# Reshaping a nanobody against ribosomal protein bS6m

An isoleucine on a strand of the target, the small ribosomal subunit protein bS6m from Saccharomycetales, marks this binding site. It offers the starting nanobody both a hydrophobic side chain and backbone hydrogen bonds, with a helix lying alongside.

Target sequence: MLYELVAIARVTNPSVVTTEAKAVASTIGKLIIQNRGVVRQIKSIRVGNLPKVMTKDQEQHFQGCKFMMLFDSSTGVQSEILRTLKADPRVIRSMITKVTDKRLAAESSLDKSSK

Starting nanobody: QVQLQESGGGLVQPGGSLRLSCAASGFTVSDYDVSWVRQAPGEGREWVSYIFHEDGTIYYADSVKGRFTIARDNVKNTLYLLMDSLKSDDTAVYYCARISFSDEEFQSGGNLVVWGQGTQVTVSS

Structure prediction before any mutation:
């Protein structure tokens, strides 16, 4: 199944604002590969001041680095990735969304409705 | 520019062999995590094999173990997939990919996973 991950990593050193985001992205990429997944894309989206102050683990964050990953995995592996992100102190926010695959969309809509 | 270019695909009979090549430019193949991925008609992408550069660990999909071998030629800066005992189920477009990236590349904002254009392998019975 195809999934999209969007996450915001903390910025500890304002002089090197992407370091922790890259480390998180690399960790997650390895986890996907080691669990027989496919990493299709990794992109940094935005670095800078957050639109509002965000709190994680009783720490306030004023800056963040937003990035995305597009990957293929099983539902079980996707769930483990999200749990890893939620537990990672470098990650302020994280979300994984299922992306409609052409084969999955065809199977769910056409195959089920056809007689 | 970081680029990958596959070649060596073609039409083969079941039981045949092929060698796919993936020429790399803009980076040294042995310094990065690299893989082969395939996509059969009407299907999603399926990983085939990975090399992790750090310790040289190699993984194969269960469907290709014992039949396919991933290899690198550091002189030619090229990744190979040696395919033996080909089956009709191996028919797909085969892509090579570079999965790891540098700090500078992460800051660039582009797609950090580098894909080749793909090469078609057709196994006809």
């Amino acid at each position: 199944m195809l999934y999209e991950l969007v996450a915001i990593a903390r910025v500890t050193n304002p002089s090197v604002v992407t370091t922790e985001a890259k480390a998180v992205a690399s960790t997650i990429g390895k986890l996907i590969i080691q669990n027989r997944g496919v990493v299709r894309q990794i992109k940094s989206i935005r670095v800078g001041n957050l639109p509002k102050v965000m709190t994680k683990d009783q720490e306030q964050h004023f800056q963040g680095c937003k990035f995305m990953m597009l990957f293929d995995s099983s539902t079980g592996v996707q769930s483990e990735i999200l749990r890893t992100l939620k537990a990672d102190p470098r990650v302020i926010r994280s979300m994984i969304t299922k992306v409609t695959d052409k084969r999955l969309a065809a199977e769910s809509s056409l195959d089920k409705s056809s007689k | 520019q970081v680029q990958l270019q596959e070649s060596g695909g073609g039409l083969v009979q079941p039981g045949g062999s092929l060698r796919l090549s993936c020429a790399a430019s803009g980076f040294t193949v042995s310094d990065y995590d690299v893989s082969w991925v395939r996509q059969a008609p009407g299907e999603g992408r399926e990983w085939v094999s990975y090399i992790f550069h750090e310790d040289g660990t190699i993984y194969y999909a269960d469907s290709v173990k014992g039949r396919f071998t991933i290899a690198r030629d550091n002189v030619k800066n090229t990744l190979y997939l040696l395919m033996d005992s080909l089956k009709s189920d191996d028919t797909a477009v085969y892509y090579c990919a570079r999965i790891s990236f540098s700090d500078e590349e992460f800051q660039s904002g582009g797609n950090l996973v580098v894909w080749g254009q793909g090469t078609q392998v057709t196994v006809s019975s």

All structures and effects on binding here are computed, so they are plausible estimates rather than measurements. Numbering runs sequentially along each chain and follows no antibody scheme. Every swap is in the binder, and each variant is built on the running best.

## 1. N111D

Binder Asn111, in CDR3, rests against target Gln41 and hydrogen-bonds to the Ile42 backbone. The N111D form is predicted to grip the target far less tightly. No reliable complex emerges, and the starting design stays. Losing the amide or adding a charge may be costly in this sequence context, but the contacts do not settle why.

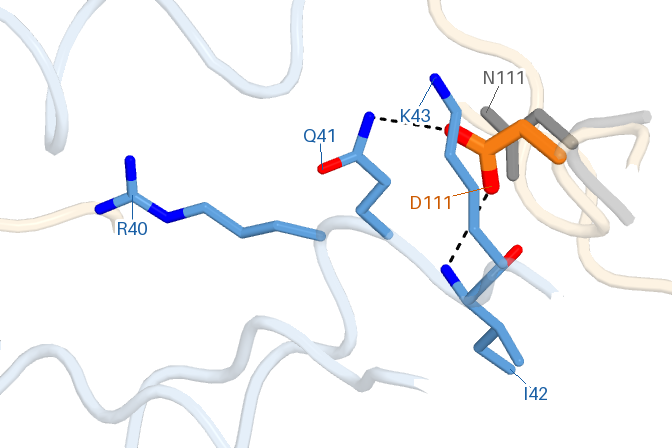
N111D beside target Arg40, Gln41, Ile42 and Lys43, with the old side chain gray, the new one orange and target residues blue. Each close-up shows one of several predicted models, with close polar atoms joined by dashes; some don't hold up in repeat predictions, and the text doesn't count them.

## 2. F101W, D103E, Q107D

In CDR3, Phe101 touches target Lys22 and Ile42, Asp103 forms a salt bridge with Lys22, and Gln107 hydrogen-bonds to Thr18. Predicted affinity annotation (all three swaps): improvement over the running best.

Trp101 lies against target Ser26, Gly29 and Ile42 and makes a backbone hydrogen bond with Lys22. Glu103 bonds to target Thr19, while Asp107 keeps Thr18. The larger ring plausibly fills space over the helix glycine, though no swap is isolated. All three carry forward.

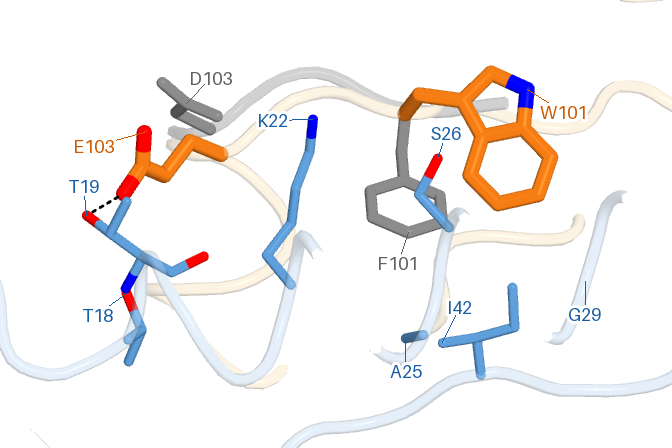
F101W and D103E with target Thr19, Lys22, Ser26, Gly29 and Ile42.

## 3. F106E

Phe106 of CDR3 nestles among target Thr18, Ala21, Lys22, Ile42, Ser44 and Phe67. F106E vs. the running best: predicted to be much weaker. The binder finds no convincing placement, probably because a carboxylate cannot replace a ring in this largely nonpolar pocket.

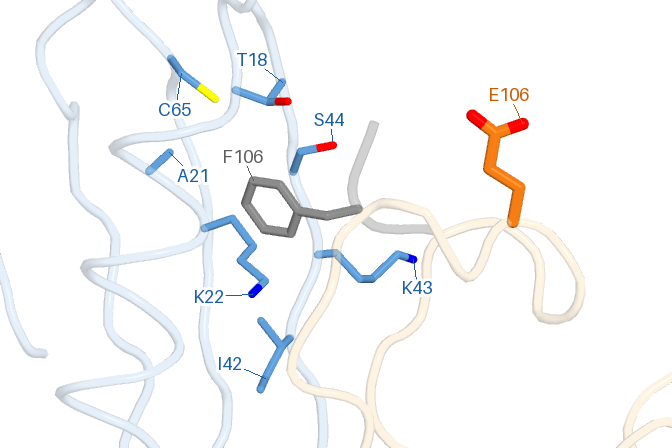
F106E laid onto the earlier pose, near target Thr18, Ala21, Lys22, Ile42 and Ser44.

## 4. W101F, E103A, D107E, G109D

Within CDR3, Trp101 spans the target helix and Ile42, Glu103 and Asp107 bond to target Thr19 and Thr18, and Gly109 skims target Lys43 and Ser44. This form is expected to hold the target far less tightly. Its placement is uncertain. A smaller ring and the loss of the Thr19 bonds could both contribute.

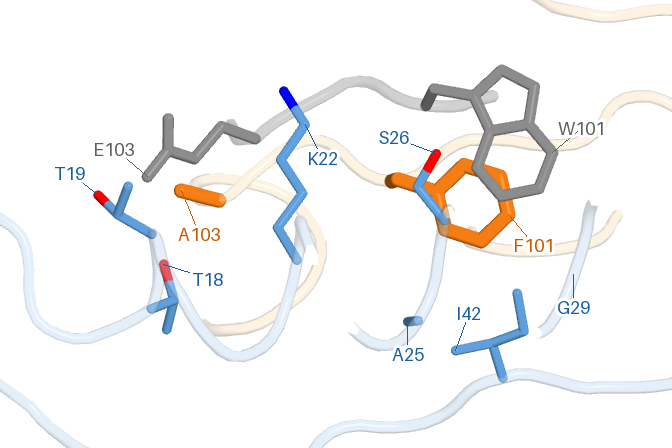
W101F and E103A with target Thr19, Lys22, Ser26, Gly29 and Ile42.

## 5. G110I

Gly110 of CDR3 only grazes target Ile42 and Lys43. Computed affinity annotation (G110I): improvement over the running best. Ile110 makes equally faint contact, so the interface does not explain the gain, although an effect on loop shape is possible. The swap is kept.

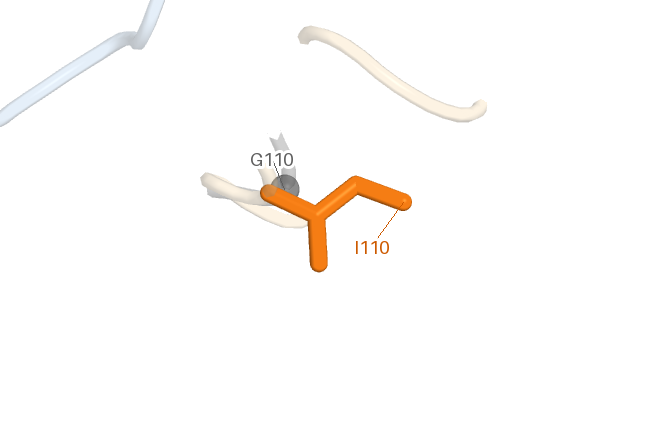
G110I, with no target residue close enough to draw.

## 6. V29F, D31N, E103L, N111D

Val29 and Asp31 of CDR1 have no lasting target contact. In CDR3, Glu103 bonds to target Thr19, and Asn111 meets target Gln41, Lys43 and the Ile42 backbone. These swaps vs. the running best: predicted to be stronger.

Leu103 leans on target Val16 and Lys22, perhaps favoring their hydrocarbon surfaces, while CDR1 stays uninvolved. Asp111 retains the asparagine's contacts, so the swap that failed in variant 1 is tolerated in this setting. All four carry forward, with the credit unresolved.

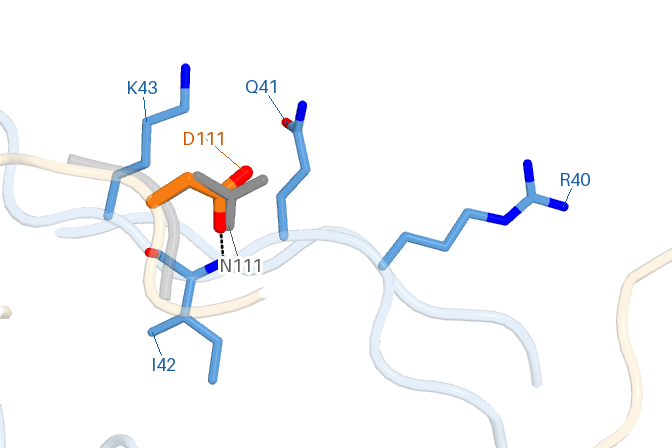
N111D beside target Arg40, Gln41, Ile42 and Lys43.

## 7. I99V, W101T, L112N

In CDR3, Ile99 brushes target Ile33, Val39 and Ile42, Trp101 covers the helix, and Leu112 holds target Ile42 through packing and a backbone-to-backbone hydrogen bond. This form is modelled as gripping far less tightly. No dependable complex results. Polar side chains at 101 and 112 likely remove hydrophobic cover from Ile42.

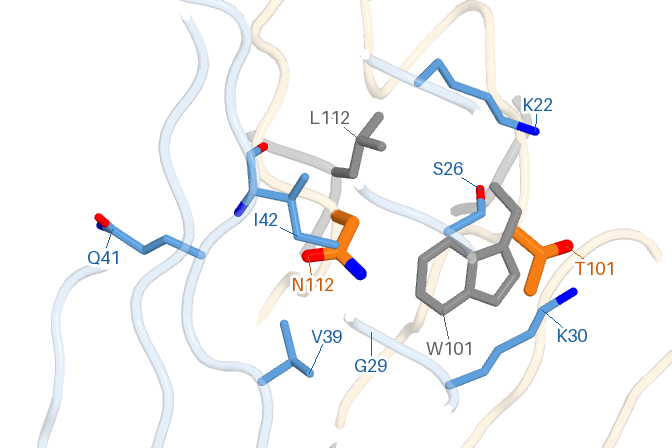
W101T and L112N laid onto the earlier pose, near target Ser26, Gly29, Val39 and Ile42.

## 8. I110Y, D111Y, V113H

These CDR3 positions follow the target strand: Ile110 hardly reaches it, Asp111 meets Gln41 through Lys43, and Val113 rests on Arg40 through Ile42. Predicted affinity annotation (all three swaps): steep decline from the running best. The binding geometry is unresolved. Three bulky rings may crowd this stretch of the loop.

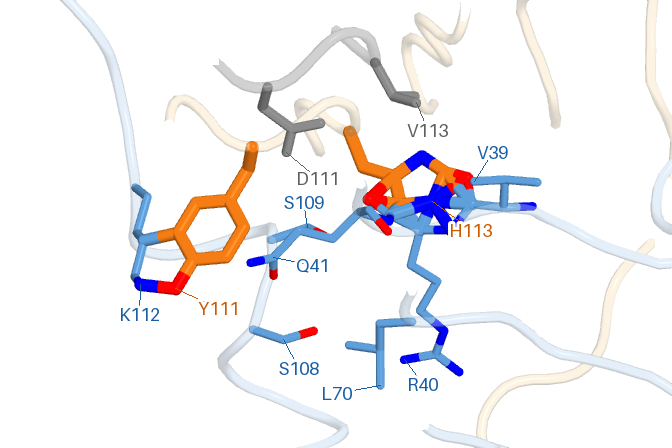
D111Y and V113H with target Val39, Arg40, Gln41 and Leu70.

## 9. Y50D

Tyr50 of CDR2 sits against target Ile33. Y50D vs. the running best: computed to be much weaker. Asp50 scarcely reaches Ile33, and framework Trp47 loses its hydrogen bonds to the target backbone at Ile33 and Gly37, although Trp101 gains target Ala25. A short, charged side chain seems ill-suited to this hydrophobic spot.

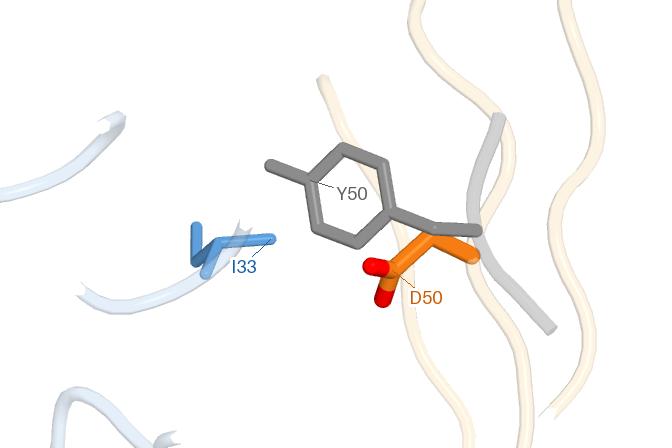
Y50D beside target Ile33.

## 10. E54M, L103I, I110L, V113P

Glu54 of CDR2 now only skims target Lys30. In CDR3, Leu103 touches target Val16 and Lys22, Ile110 grazes the strand, and Val113 lies along it. This form is predicted to grip far less tightly. No trustworthy arrangement appears. Proline may distort the backbone beside the strand, but the other swaps are suspects too.

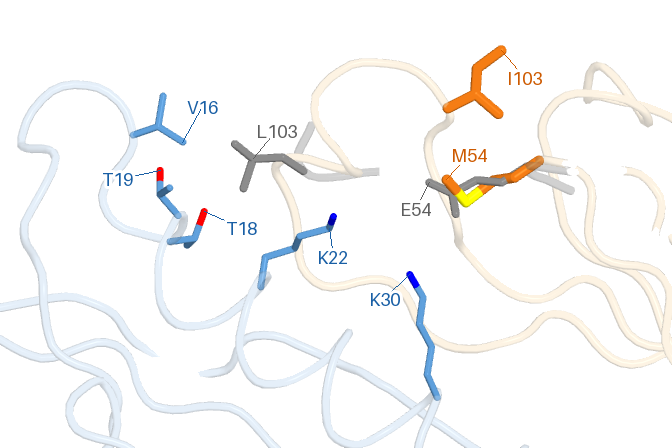
L103I and E54M laid onto the earlier pose, near target Val16, Lys22 and Lys30.

## 11. W101Q

Trp101 of CDR3 covers target Ser26, Gly29, Lys30 and Ile42. Expected affinity annotation (W101Q): large decline from the running best. The binder no longer docks convincingly. This lone swap suggests that the broad indole surface matters, and that a slim, polar glutamine cannot supply it.

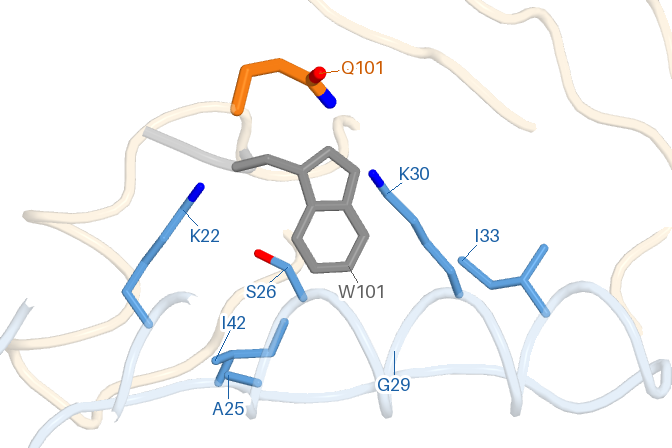
W101Q laid onto the earlier pose, near target Ser26, Gly29, Lys30 and Ile42.

## 12. G109H

Gly109 of CDR3 makes only glancing contact with target Lys43 and Ser44. G109H vs. the running best: predicted to be about equivalent. His109 touches target Ser44 and hydrogen-bonds to its side chain and backbone, while Asp111 loses target Lys43. The new bonds may merely offset that loss or replace bonds to water. Glycine stays.

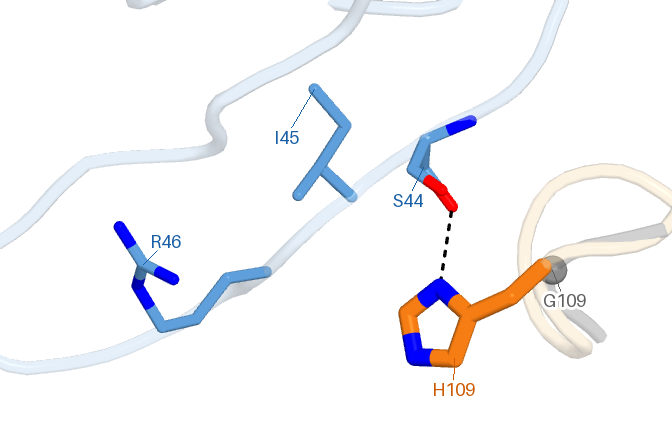
G109H with target Ser44, Ile45 and Arg46.

## 13. E54D, I99T, L103V

Glu54 of CDR2 and Ile99 of CDR3 touch the target only lightly, while Leu103 meets target Val16 and Lys22. This form is expected to grip far less tightly. Its position on the target is unclear. Valine may lack leucine's reach, or threonine may unsettle the base of CDR3.

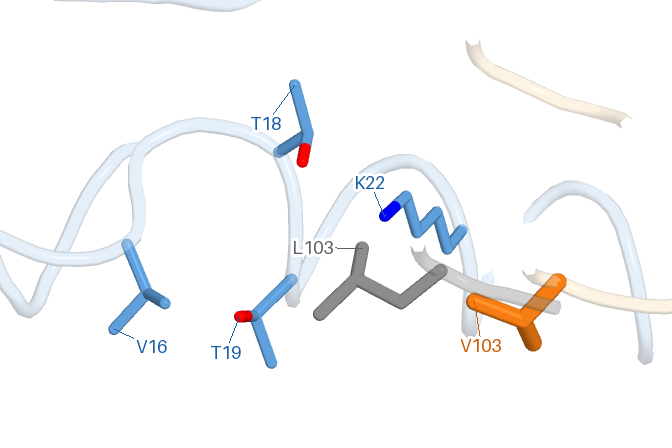
L103V with target Val16, Thr18, Thr19 and Lys22.

## 14. Y50V, W101L, L103H, D111Q

Tyr50 of CDR2 contacts target Ile33. In CDR3, Trp101 covers the helix, Leu103 reaches target Val16 and Lys22, and Asp111 lines the strand. Modelled affinity annotation (all four swaps): sharp decline from the running best. No credible complex forms. Removing two aromatics is a likely cause, given variants 9 and 11.

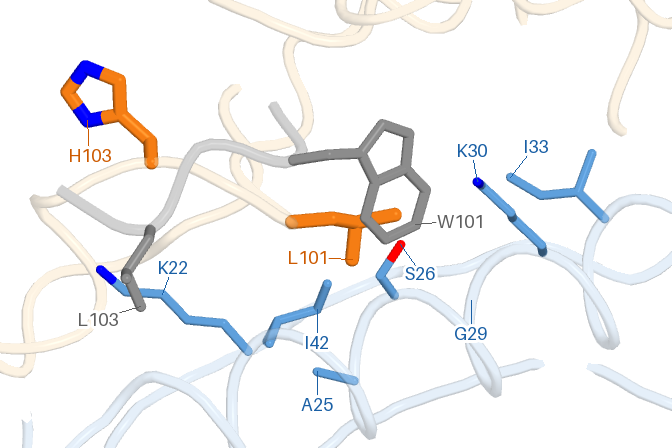
W101L and L103H with target Lys22, Ser26, Gly29, Lys30 and Ile42.

## 15. I110W

Ile110 of CDR3 lies at the fringe of target Ile42 and Lys43. I110W vs. the running best: predicted to be much weaker. Trp110 is just as peripheral, so contacts again offer no explanation. The loop may accommodate isoleucine but not so large a ring.

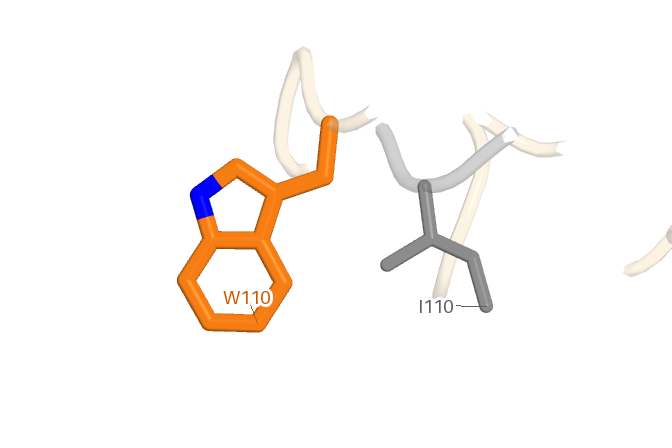
I110W, with no target residue near enough to show.

## 16. F106V

Phe106 of CDR3 fills the pocket between the target helix and Ile42, Ser44 and Phe67. The F106V form is computed to grip far less tightly.

Val106 has no stable target contact, and the binder shifts. Its Trp47, Phe52 and Tyr59 gain contacts with target Gly37, Lys30 and Gln34, respectively. Its Arg45 loses target Val38 and Asp72, and Trp101 loses the bond to Lys22. Together with F106E, this suggests that the pocket needs size as well as hydrophobicity.

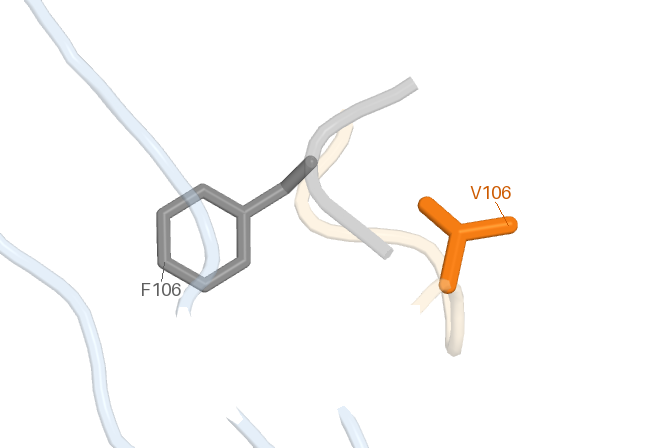
F106V with the old binder laid onto the new pose and no target residue close enough to draw.

## 17. W101F, L103E, D111N

In CDR3, Trp101 touches target Ser26, Gly29, Lys30 and Ile42, Leu103 meets target Val16 and Lys22, and Asp111 follows the strand. Predicted affinity annotation (all three swaps): large decline from the running best.

Phe101 keeps only Ser26 and Ile42, Glu103 contacts Lys22 but misses Val16, and Asn111 matches the aspartate's contacts. Reduced nonpolar coverage is the likeliest reason, though the swaps are not separated.

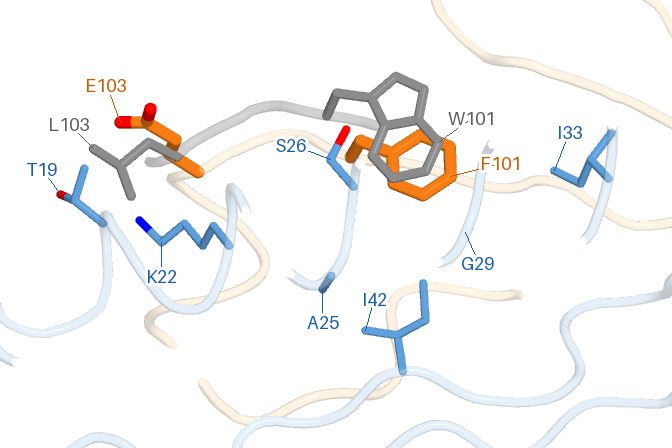
W101F and L103E with target Thr19, Lys22, Ser26, Gly29 and Ile42.

## What the target wants

Variant 6 is the overall best and is predicted to bind far better than the start. It carries V29F, D31N, F101W, D103L, Q107D, G110I and N111D, and its interface is modelled with confidence.

Final nanobody: QVQLQESGGGLVQPGGSLRLSCAASGFTFSNYDVSWVRQAPGEGREWVSYIFHEDGTIYYADSVKGRFTIARDNVKNTLYLLMDSLKSDDTAVYYCARISWSLEEFDSGIDLVVWGQGTQVTVSS

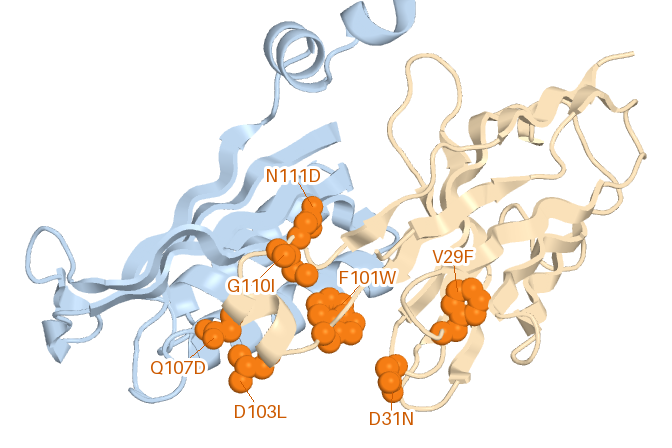
The final complex, with the target pale blue, the binder pale orange and side chains that differ from the start as orange spheres.

The predictions favor three binder aromatics: Phe106 in the pocket by target Ala21 and Phe67, Trp101 between the helix and Ile42, and Tyr50 against Ile33. Each suffers badly when replaced alone by the smaller or more polar residues tried.

The favored design also runs binder Asp111, Leu112, Val113 and Trp115 along the target strand, combining packing with hydrogen bonds to its backbone. Nonpolar Leu103 sits by target Val16, and polar Asp107 by Thr18. Support for these choices comes mainly from contacts and combined swaps.

At binder position 110, the predictions prefer isoleucine to glycine or tryptophan, while extra hydrogen bonds from 109 bring no clear gain. They argue against shrinking the aromatic anchors, putting charge at 50 or 106, and loading the loop beside the target strand with several bulky rings.